Nanobody substitutions against the molybdopterin synthase catalytic subunit

The site on the bacterial molybdopterin synthase catalytic subunit posed a mixed chemical problem. Its helices, strands and loops placed aromatic and aliphatic side chains among charged ones, so a binder had to cover nonpolar surface without burying charges that lacked a partner. All structures and binding changes described here were computed, not measured.

Target sequence: MSVRVQSEPFDMGAEVAAFSDTTAGAGAVVTFSGLVRDEGGMMQTMEIEHYPGMTEKALTAIESEANARWGLTGTLIIHRYGTLSPGEQIMMVATAARHRADAFAAAAFLMDYLKSRAPFWKKETGAKGTTWVDAKDEDEAALDRWSDQREGRGPES

Starting nanobody: DVQLVESGGGLVQAGGSLRLSCAASGFTVSRYFMYWGRQAPGKGREWVSDIFFGFSTKYYASSVKGRFTISRDNAKNTLYLQMNNLKPEDTALYYCVKWNAGSREGSDVWGQGTQVTVSS

The two are predicted to dock like this:
């Protein structure tokens, strides 16, 4: 299990290769990366702030819960902070499990909690000026599906 | 409106135990990052323990690990800190905090605190 919070870009291909080399007993690896949206050239930058120490603790807690719920053989979270341009990768997650259903469910879980609960603050600068991005109702609702673990395995692979 | 009300502090002899409560209103405790902090006389604020969302995972400062236990009662919307084997250096004002990850830094909600005094 690994959590990194960094200002530098990451090489997703290299990270996935290294991650896959360390996941003994895995039958499936799932990866996801979030990118800064290019709103048809309307957004110029996204600035991401974090709370050093606390951000890593929160991400580690989310990662540990995913491992406990789905019995993962490996997890990786990398999240950037600082100023990003459209098309840049904001973050990635990787999950490894014996079976693909668990790897997919865990990846979705990680993303839902990262999006709505991880201590990151986003400021977007675009045609309308600069605004801080607040949590959305749809992000809050996404967490509801994880309150019942019996049926919370997520999409079938 | 969001409120946090701490209780359960008091005077206790070294080696004793106390259980602190933090009753929350205006939000659901299990959906947020919650923590206990403390401030001793003449010192800065110190992080003590935290609990993340509805998860079972809990974290402790090294000075309290093995002696303090954080917990949550979702039905009562209340956060707890069980403090065992108390020492004089645990004397402080204890407060709970709701951390607000979805807005600017510094928007945390703080309780007013409950005093814990440990005599030797």
């Amino acid at each position: 299990m690994s959590v990194r919070v960094q200002s530098e870009p990451f090489d997703m291909g290299a990270e996935v290769a290294a991650f896959s080399d360390t996941t003994a007993g895995a039958g499936a690896v799932v990866t996801f990366s979030g990118l800064v949206r290019d709103e048809g050239g309307m957004m110029q930058t996204m600035e991401i702030e974090h709370y050093p120490g606390m951000t890593e603790k929160a991400l580690t807690a989310i990662e540990s819960e995913a491992n406990a719920r789905w019995g993962l053989t490996g997890t990786l979270i990398i999240h950037r902070y600082g100023t990003l341009s459209p098309g840049e990768q904001i973050m990635m997650v990787a999950t490894a499990a014996r079976h693909r259903a668990d790897a997919f469910a865990a990846a979705a879980f990680l993303m839902d909690y990262l999006k709505s609960r991880a201590p990151f603050w986003k400021k977007e600068t675009g045609a309308k000026g600069t605004t801080w991005v607040d949590a959305k109702d749809e992000d809050e609702a996404a967490l509801d599906r994880w309150s019942d673990q019996r049926e919370g395995r997520g999409p079938e692979s | 409106d969001v409120q946090l009300v701490e209780s359960g502090g008091g005077l206790v002899q070294a080696g004793g135990s106390l259980r602190l409560s933090c009753a929350a209103s205006g939000f659901t405790v299990s959906r947020y990052f919650m923590y206990w902090g403390r401030q001793a006389p003449g010192k800065g604020r110190e992080w003590v323990s935290d609990i993340f969302f509805g998860f079972s995972t809990k974290y402790y400062a090294s000075s309290v690990k093995g002696r303090f236990t954080i917990s949550r009662d979702n039905a009562k919307n209340t956060l707890y800190l069980q403090m065992n084997n108390l020492k004089p250096e645990d004397t402080a004002l204890y407060y709970c905090v709701k951390w607000n990850a979805g807005s600017r830094e510094g928007s945390d909600v703080w309780g007013q605190g409950t005093q814990v005094t440990v005599s030797s």

Residues are numbered sequentially along each chain, not by an antibody scheme. Each mutant was made from, and compared with, the working design, meaning the best design up to that point.

1. E105P replaced a glutamate in the binder's CDR3 that had no stable contact with the target. The predicted effect on binding was favorable, and the substitution was carried forward. The proline lay against target W121 and W132, binder S103 gained a hydrogen bond to target D134, and the backbone hydrogen bond to W121 passed from S103 to binder R104. A nonpolar ring probably suited the two tryptophans better than a carboxylate, and may also have steadied the loop.

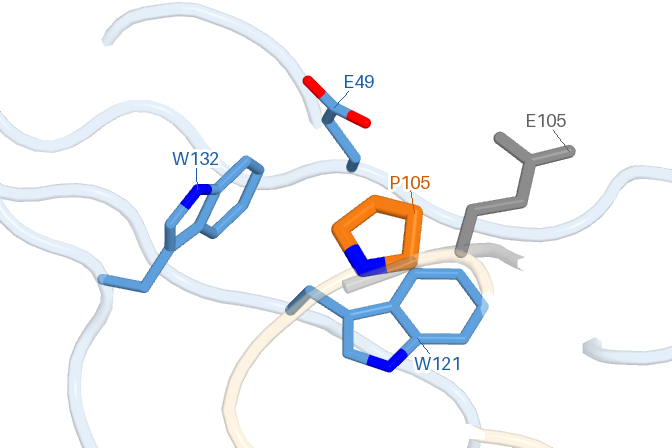
E105P, with the old side chain in gray, the new one in orange, and target E49, W121 and W132 in blue. Here and below, any dashes link polar atoms that lie close in one sampled model; a bond that most other predictions lack is treated as absent in the text.

2. F33I changed a CDR1 phenylalanine that rested on target M54. The change increased the binder's predicted affinity and joined the working design. The isoleucine met target P119. Binder F52, T57 and Y59 gained contacts with target M54, A61 and K57 respectively, while framework W47 lost M54 and K57. The smaller side chain may have let CDR2 settle closer to the target helix.

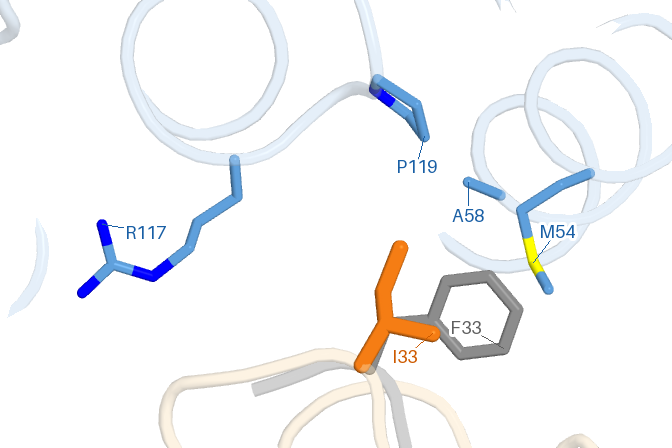
F33I beside target M54, A58, R117 and P119.

3. F53A removed a CDR2 ring that touched target I62, Y113 and R117. Introducing it decreased predicted affinity, so F53 stayed. Alanine only grazed Y113, and among several shifts elsewhere, binder D50 lost its salt bridge to target K57. A methyl group probably could not cover the surface that the ring had occupied.

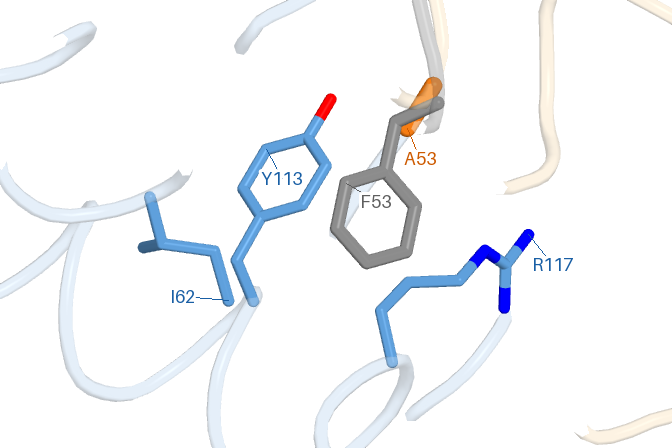
F53A beside target I62, Y113 and R117.

4. F55Q put an amide in place of the CDR2 ring lying against target A61, I62, E65, F109 and Y113. Relative to the working design, the mutant was predicted to bind far worse and was dropped. It could not be placed reliably on the target, so its contacts were unknown. A polar group was presumably a poor match for this largely hydrophobic pocket.

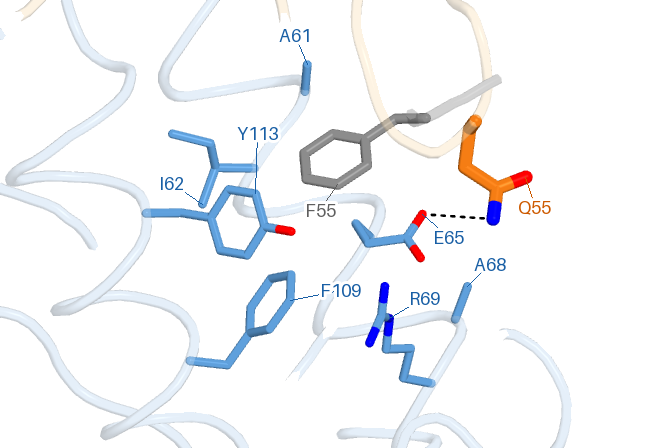
F55Q with target residues including A61, I62, E65, F109 and Y113.

5. G54A added a methyl group to a CDR2 glycine that made no lasting target contact. Once it was made, the modelled interaction was essentially preserved, and the working design kept glycine. Alanine found no partner either, which suggested that the methyl group was tolerated but had nothing to do.

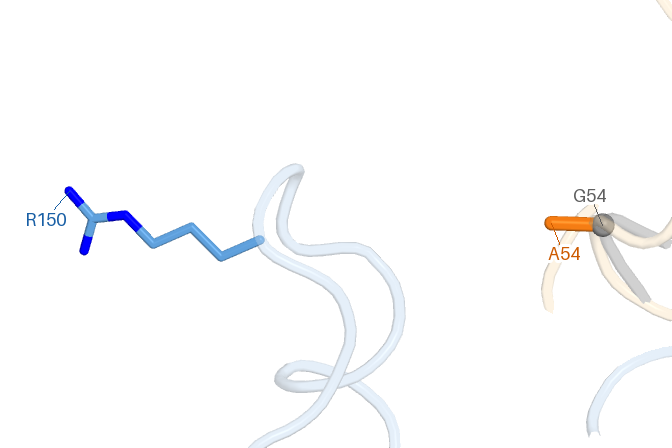
G54A shown with target R150.

6. R104G removed a CDR3 side chain that leaned on target W132. With it applied, binding was expected to persist about unchanged, and it was not adopted. Glycine still made the backbone hydrogen bond to target W121, so the main chain may have mattered more here than the side chain.

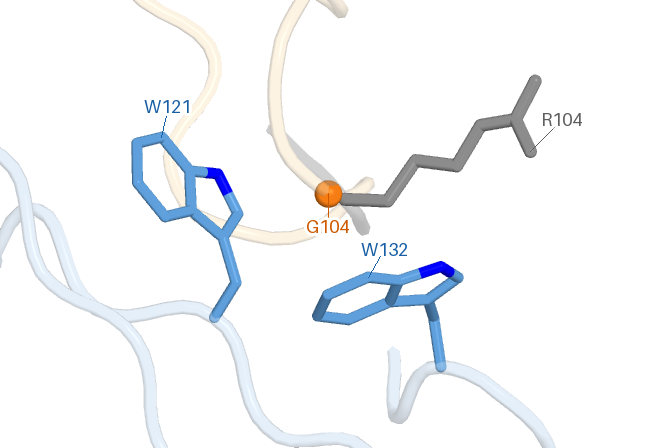
R104G beside target W121 and W132.

7. F55N placed a short amide at the CDR2 position whose ring contacted target A61, I62, E65, F109 and Y113. The computed effect was strongly unfavorable, and F55 was retained. As with glutamine, no dependable binding geometry emerged. That both amide lengths failed pointed to a need for nonpolar bulk.

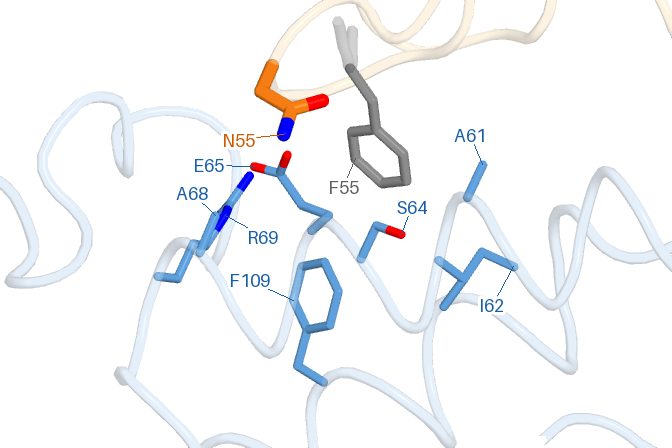
F55N with target residues including A61, I62, E65 and F109.

8. Y32F took the hydroxyl off a CDR1 tyrosine lying against target R117. The change did not appreciably alter predicted affinity and was left out. Phenylalanine kept the same contact, so the hydroxyl appeared dispensable.

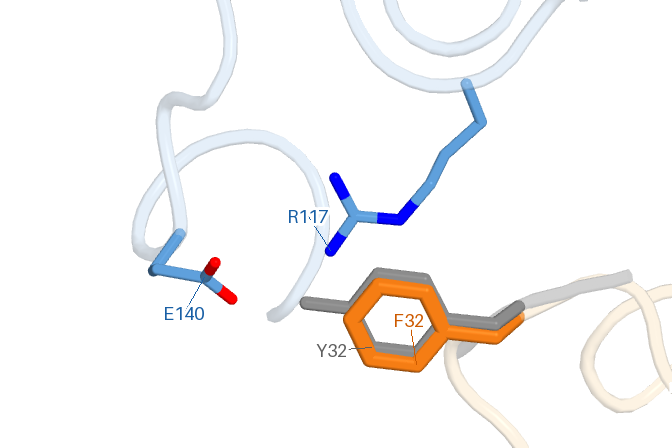
Y32F beside target R117 and E140.

9. F52G deleted a CDR2 ring that spanned target M54, K57, A58 and A61 along a helix. Introducing it greatly decreased predicted affinity, and it was rejected. The complex was too uncertain to assign contacts. Glycine probably left that helical face uncovered and may also have loosened the loop.

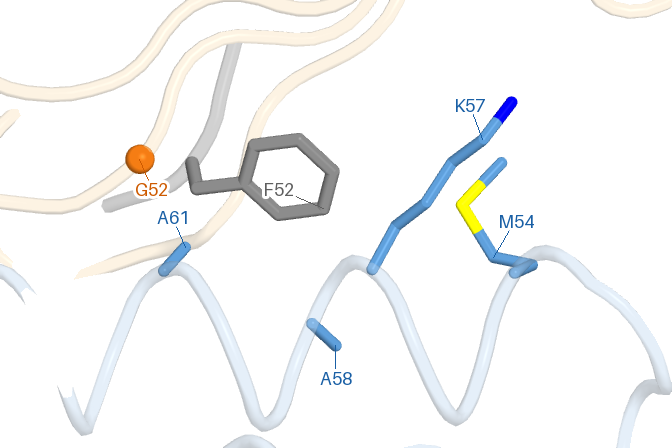
F52G beside target M54, K57, A58 and A61.

10. Y59W enlarged a CDR2 aromatic residue that touched target K57. The mutant was predicted to bind about as well as the working design, which kept tyrosine. Tryptophan touched the same lysine, while binder W47 gained a contact with target Y51 and binder F52 lost one with target M54. The larger ring apparently found no further surface to use.

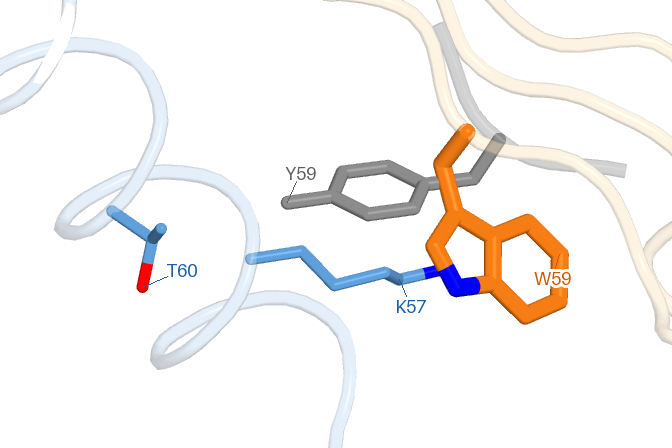
Y59W beside target K57 and T60.

11. K58P replaced a CDR2 lysine that formed a salt bridge with target E156. Once it was made, the modelled interaction was severely undermined, so lysine stayed. Proline had no persistent target contact, and binder T57 came away from target A61. New contacts from binder F53 to target A58 and from binder G102 to target A135 did not compensate. Either the lost charge pair or proline's constraint on the backbone could have been responsible, and this mutant did not separate them.

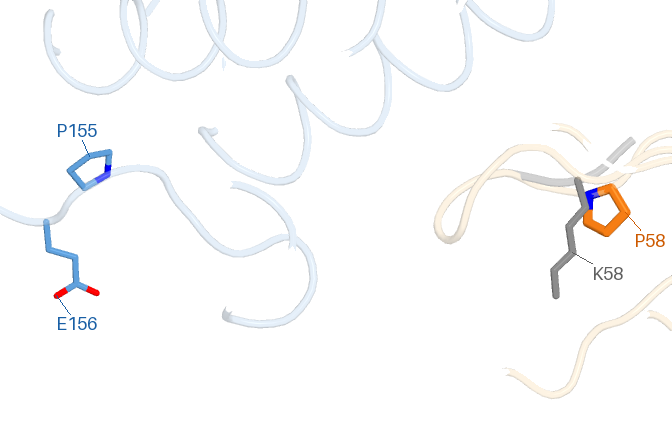
K58P beside target P155 and E156.

12. W99V shrank a CDR3 tryptophan that contacted target Y51, M54, P119 and W121. With it applied, binding was expected to strengthen, and it was carried forward. Valine kept only Y51 and M54, but binder G102 gained a backbone hydrogen bond to target W121. Removing the bulky indole may have allowed the CDR3 main chain to approach that strand.

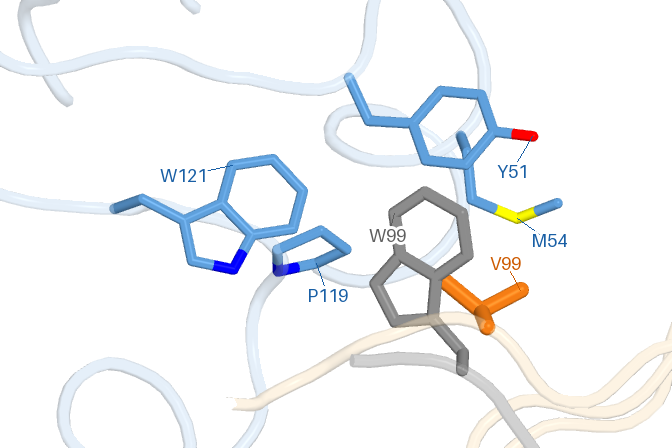
W99V beside target Y51, M54, P119 and W121.

13. F53I put a branched aliphatic side chain in place of the CDR2 ring contacting target I62, Y113 and R117. The predicted effect was strongly unfavorable, and F53 was kept. Isoleucine reached Y113 and R117 but not I62. Binder I33 also lost target M54, binder V99 lost target Y51, and the G102 hydrogen bond disappeared. Together with the alanine mutant, this suggested that the position needed the ring's reach and shape, not just hydrophobicity.

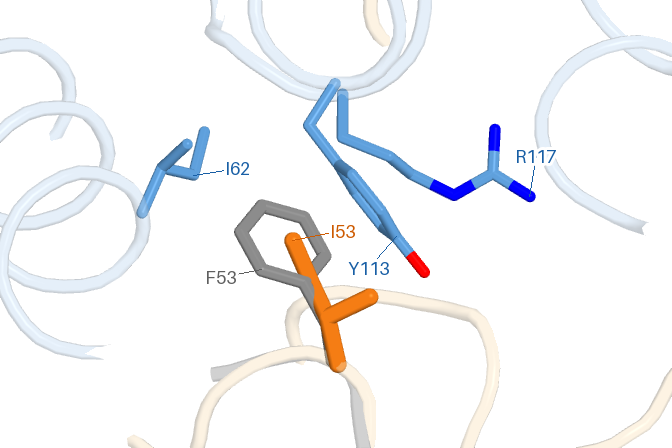
F53I beside target I62, Y113 and R117.

14. R31S replaced a CDR1 arginine that formed a salt bridge with target D144 and a backbone hydrogen bond to target R117, whose positive charge lay close to its own. The change left predicted affinity about the same and was not adopted. Serine kept only the backbone bond. Losing an attraction and a repulsion together may have balanced out.

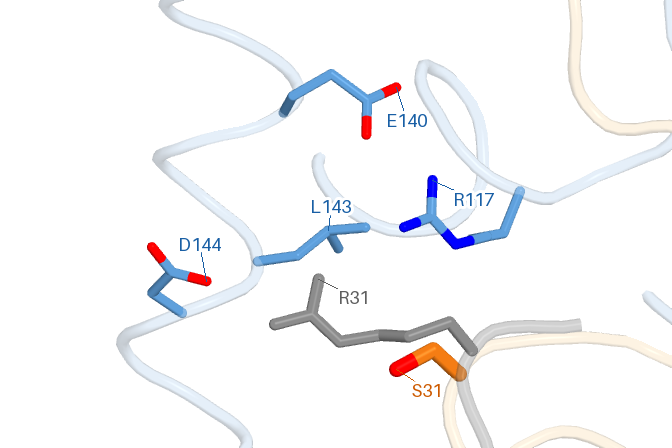
R31S beside target R117, E140, L143 and D144.

15. Y32Q exchanged the CDR1 ring next to target R117 for an amide. Introducing it left computed affinity essentially unchanged, and tyrosine remained. Glutamine had no stable partner, and binder I33 and Y59 lost target M54 and K57 respectively. In CDR3, however, A101, S103 and D108 gained contacts with target P119, A135 and Y51, which may have offset those losses.

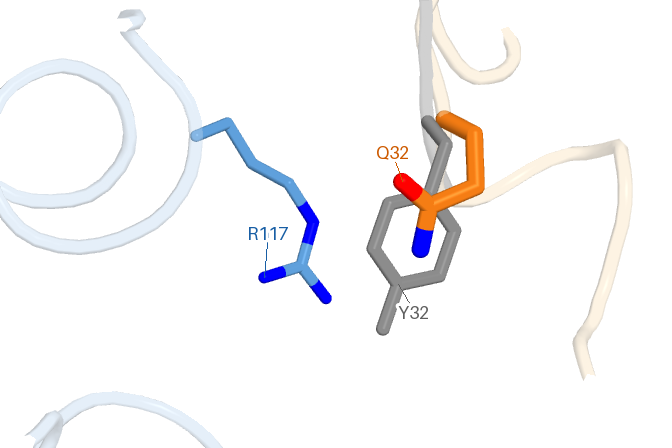
Y32Q beside target R117.

16. R31G removed the CDR1 side chain that paired with target D144 and sat near target R117. The mutant was predicted to bind much like the working design and did not replace it. The backbone hydrogen bond to R117 survived, again implying little net contribution from the side chain.

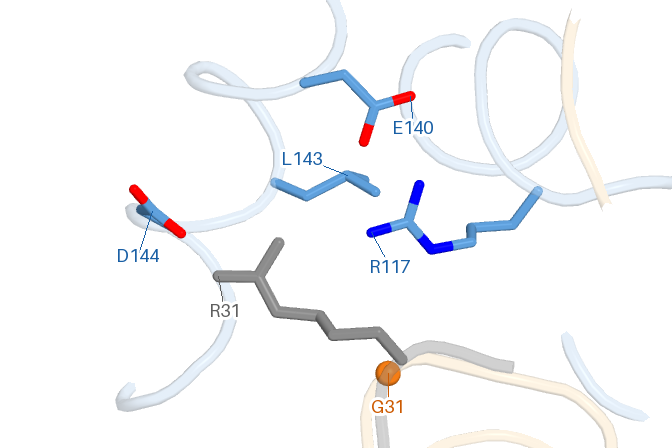
R31G beside target R117, E140, L143 and D144.

17. R31K kept the positive charge of the same CDR1 arginine beside target D144 and R117. Once it was made, the modelled interaction was roughly preserved, and arginine stayed. Lysine held both the salt bridge and the backbone bond without the close approach of like charges. Since even this brought no clear gain, charge at this position probably mattered little.

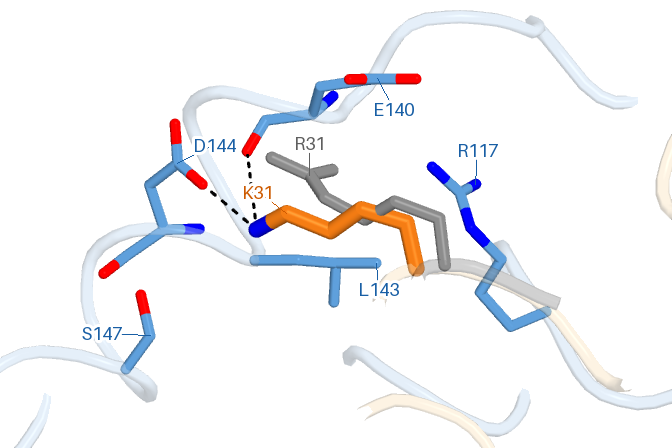
R31K with target residues including R117, E140 and D144.

18. F52L substituted an aliphatic side chain for the CDR2 ring covering target M54, K57, A58 and A61. With it applied, binding was expected to weaken, so F52 was retained. Leucine no longer reached M54, and binder T57 lost target A61. The penalty was milder than with glycine, consistent with leucine replacing part of the ring's surface.

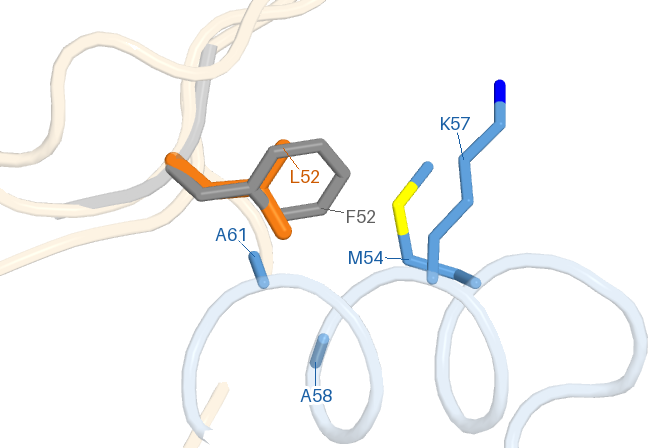
F52L beside target M54, K57, A58 and A61.

The best design overall was F33I+W99V+E105P. It was predicted to bind far better than the starting nanobody, with a confidently modelled interface.

Final sequence: DVQLVESGGGLVQAGGSLRLSCAASGFTVSRYIMYWGRQAPGKGREWVSDIFFGFSTKYYASSVKGRFTISRDNAKNTLYLQMNNLKPEDTALYYCVKVNAGSRPGSDVWGQGTQVTVSS

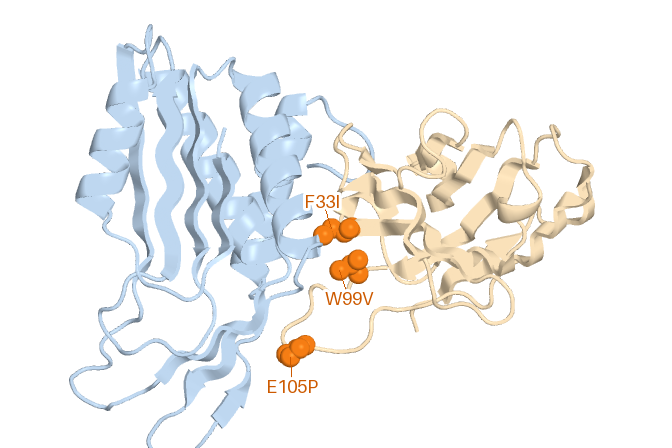
The final complex, with the target in pale blue, the binder in pale orange, and side chains that differ from the start as orange spheres.

Against this target, the predictions favored an aromatic CDR2 on the helices: binder F52 across target M54, K57, A58 and A61, binder F53 against target I62, Y113 and R117, and binder F55 in the pocket that included target F109. Nearby they favored compact nonpolar side chains, with binder I33 at target M54 and P119, binder V99 at target Y51 and M54, and binder P105 at target W121 and W132. Polar contacts completed the modelled interface, including the salt bridge from binder D50 to target K57 and hydrogen bonds from CDR3 to target Y51, W121 and D134.

Binder positions 31, 32, 54, 59 and 104 tolerated the substitutions tried without a clear predicted gain. The predictions argued against smaller or polar replacements for the CDR2 phenylalanines, proline in place of binder K58, the original bulky rings at binder positions 33 and 99, and glutamate at position 105.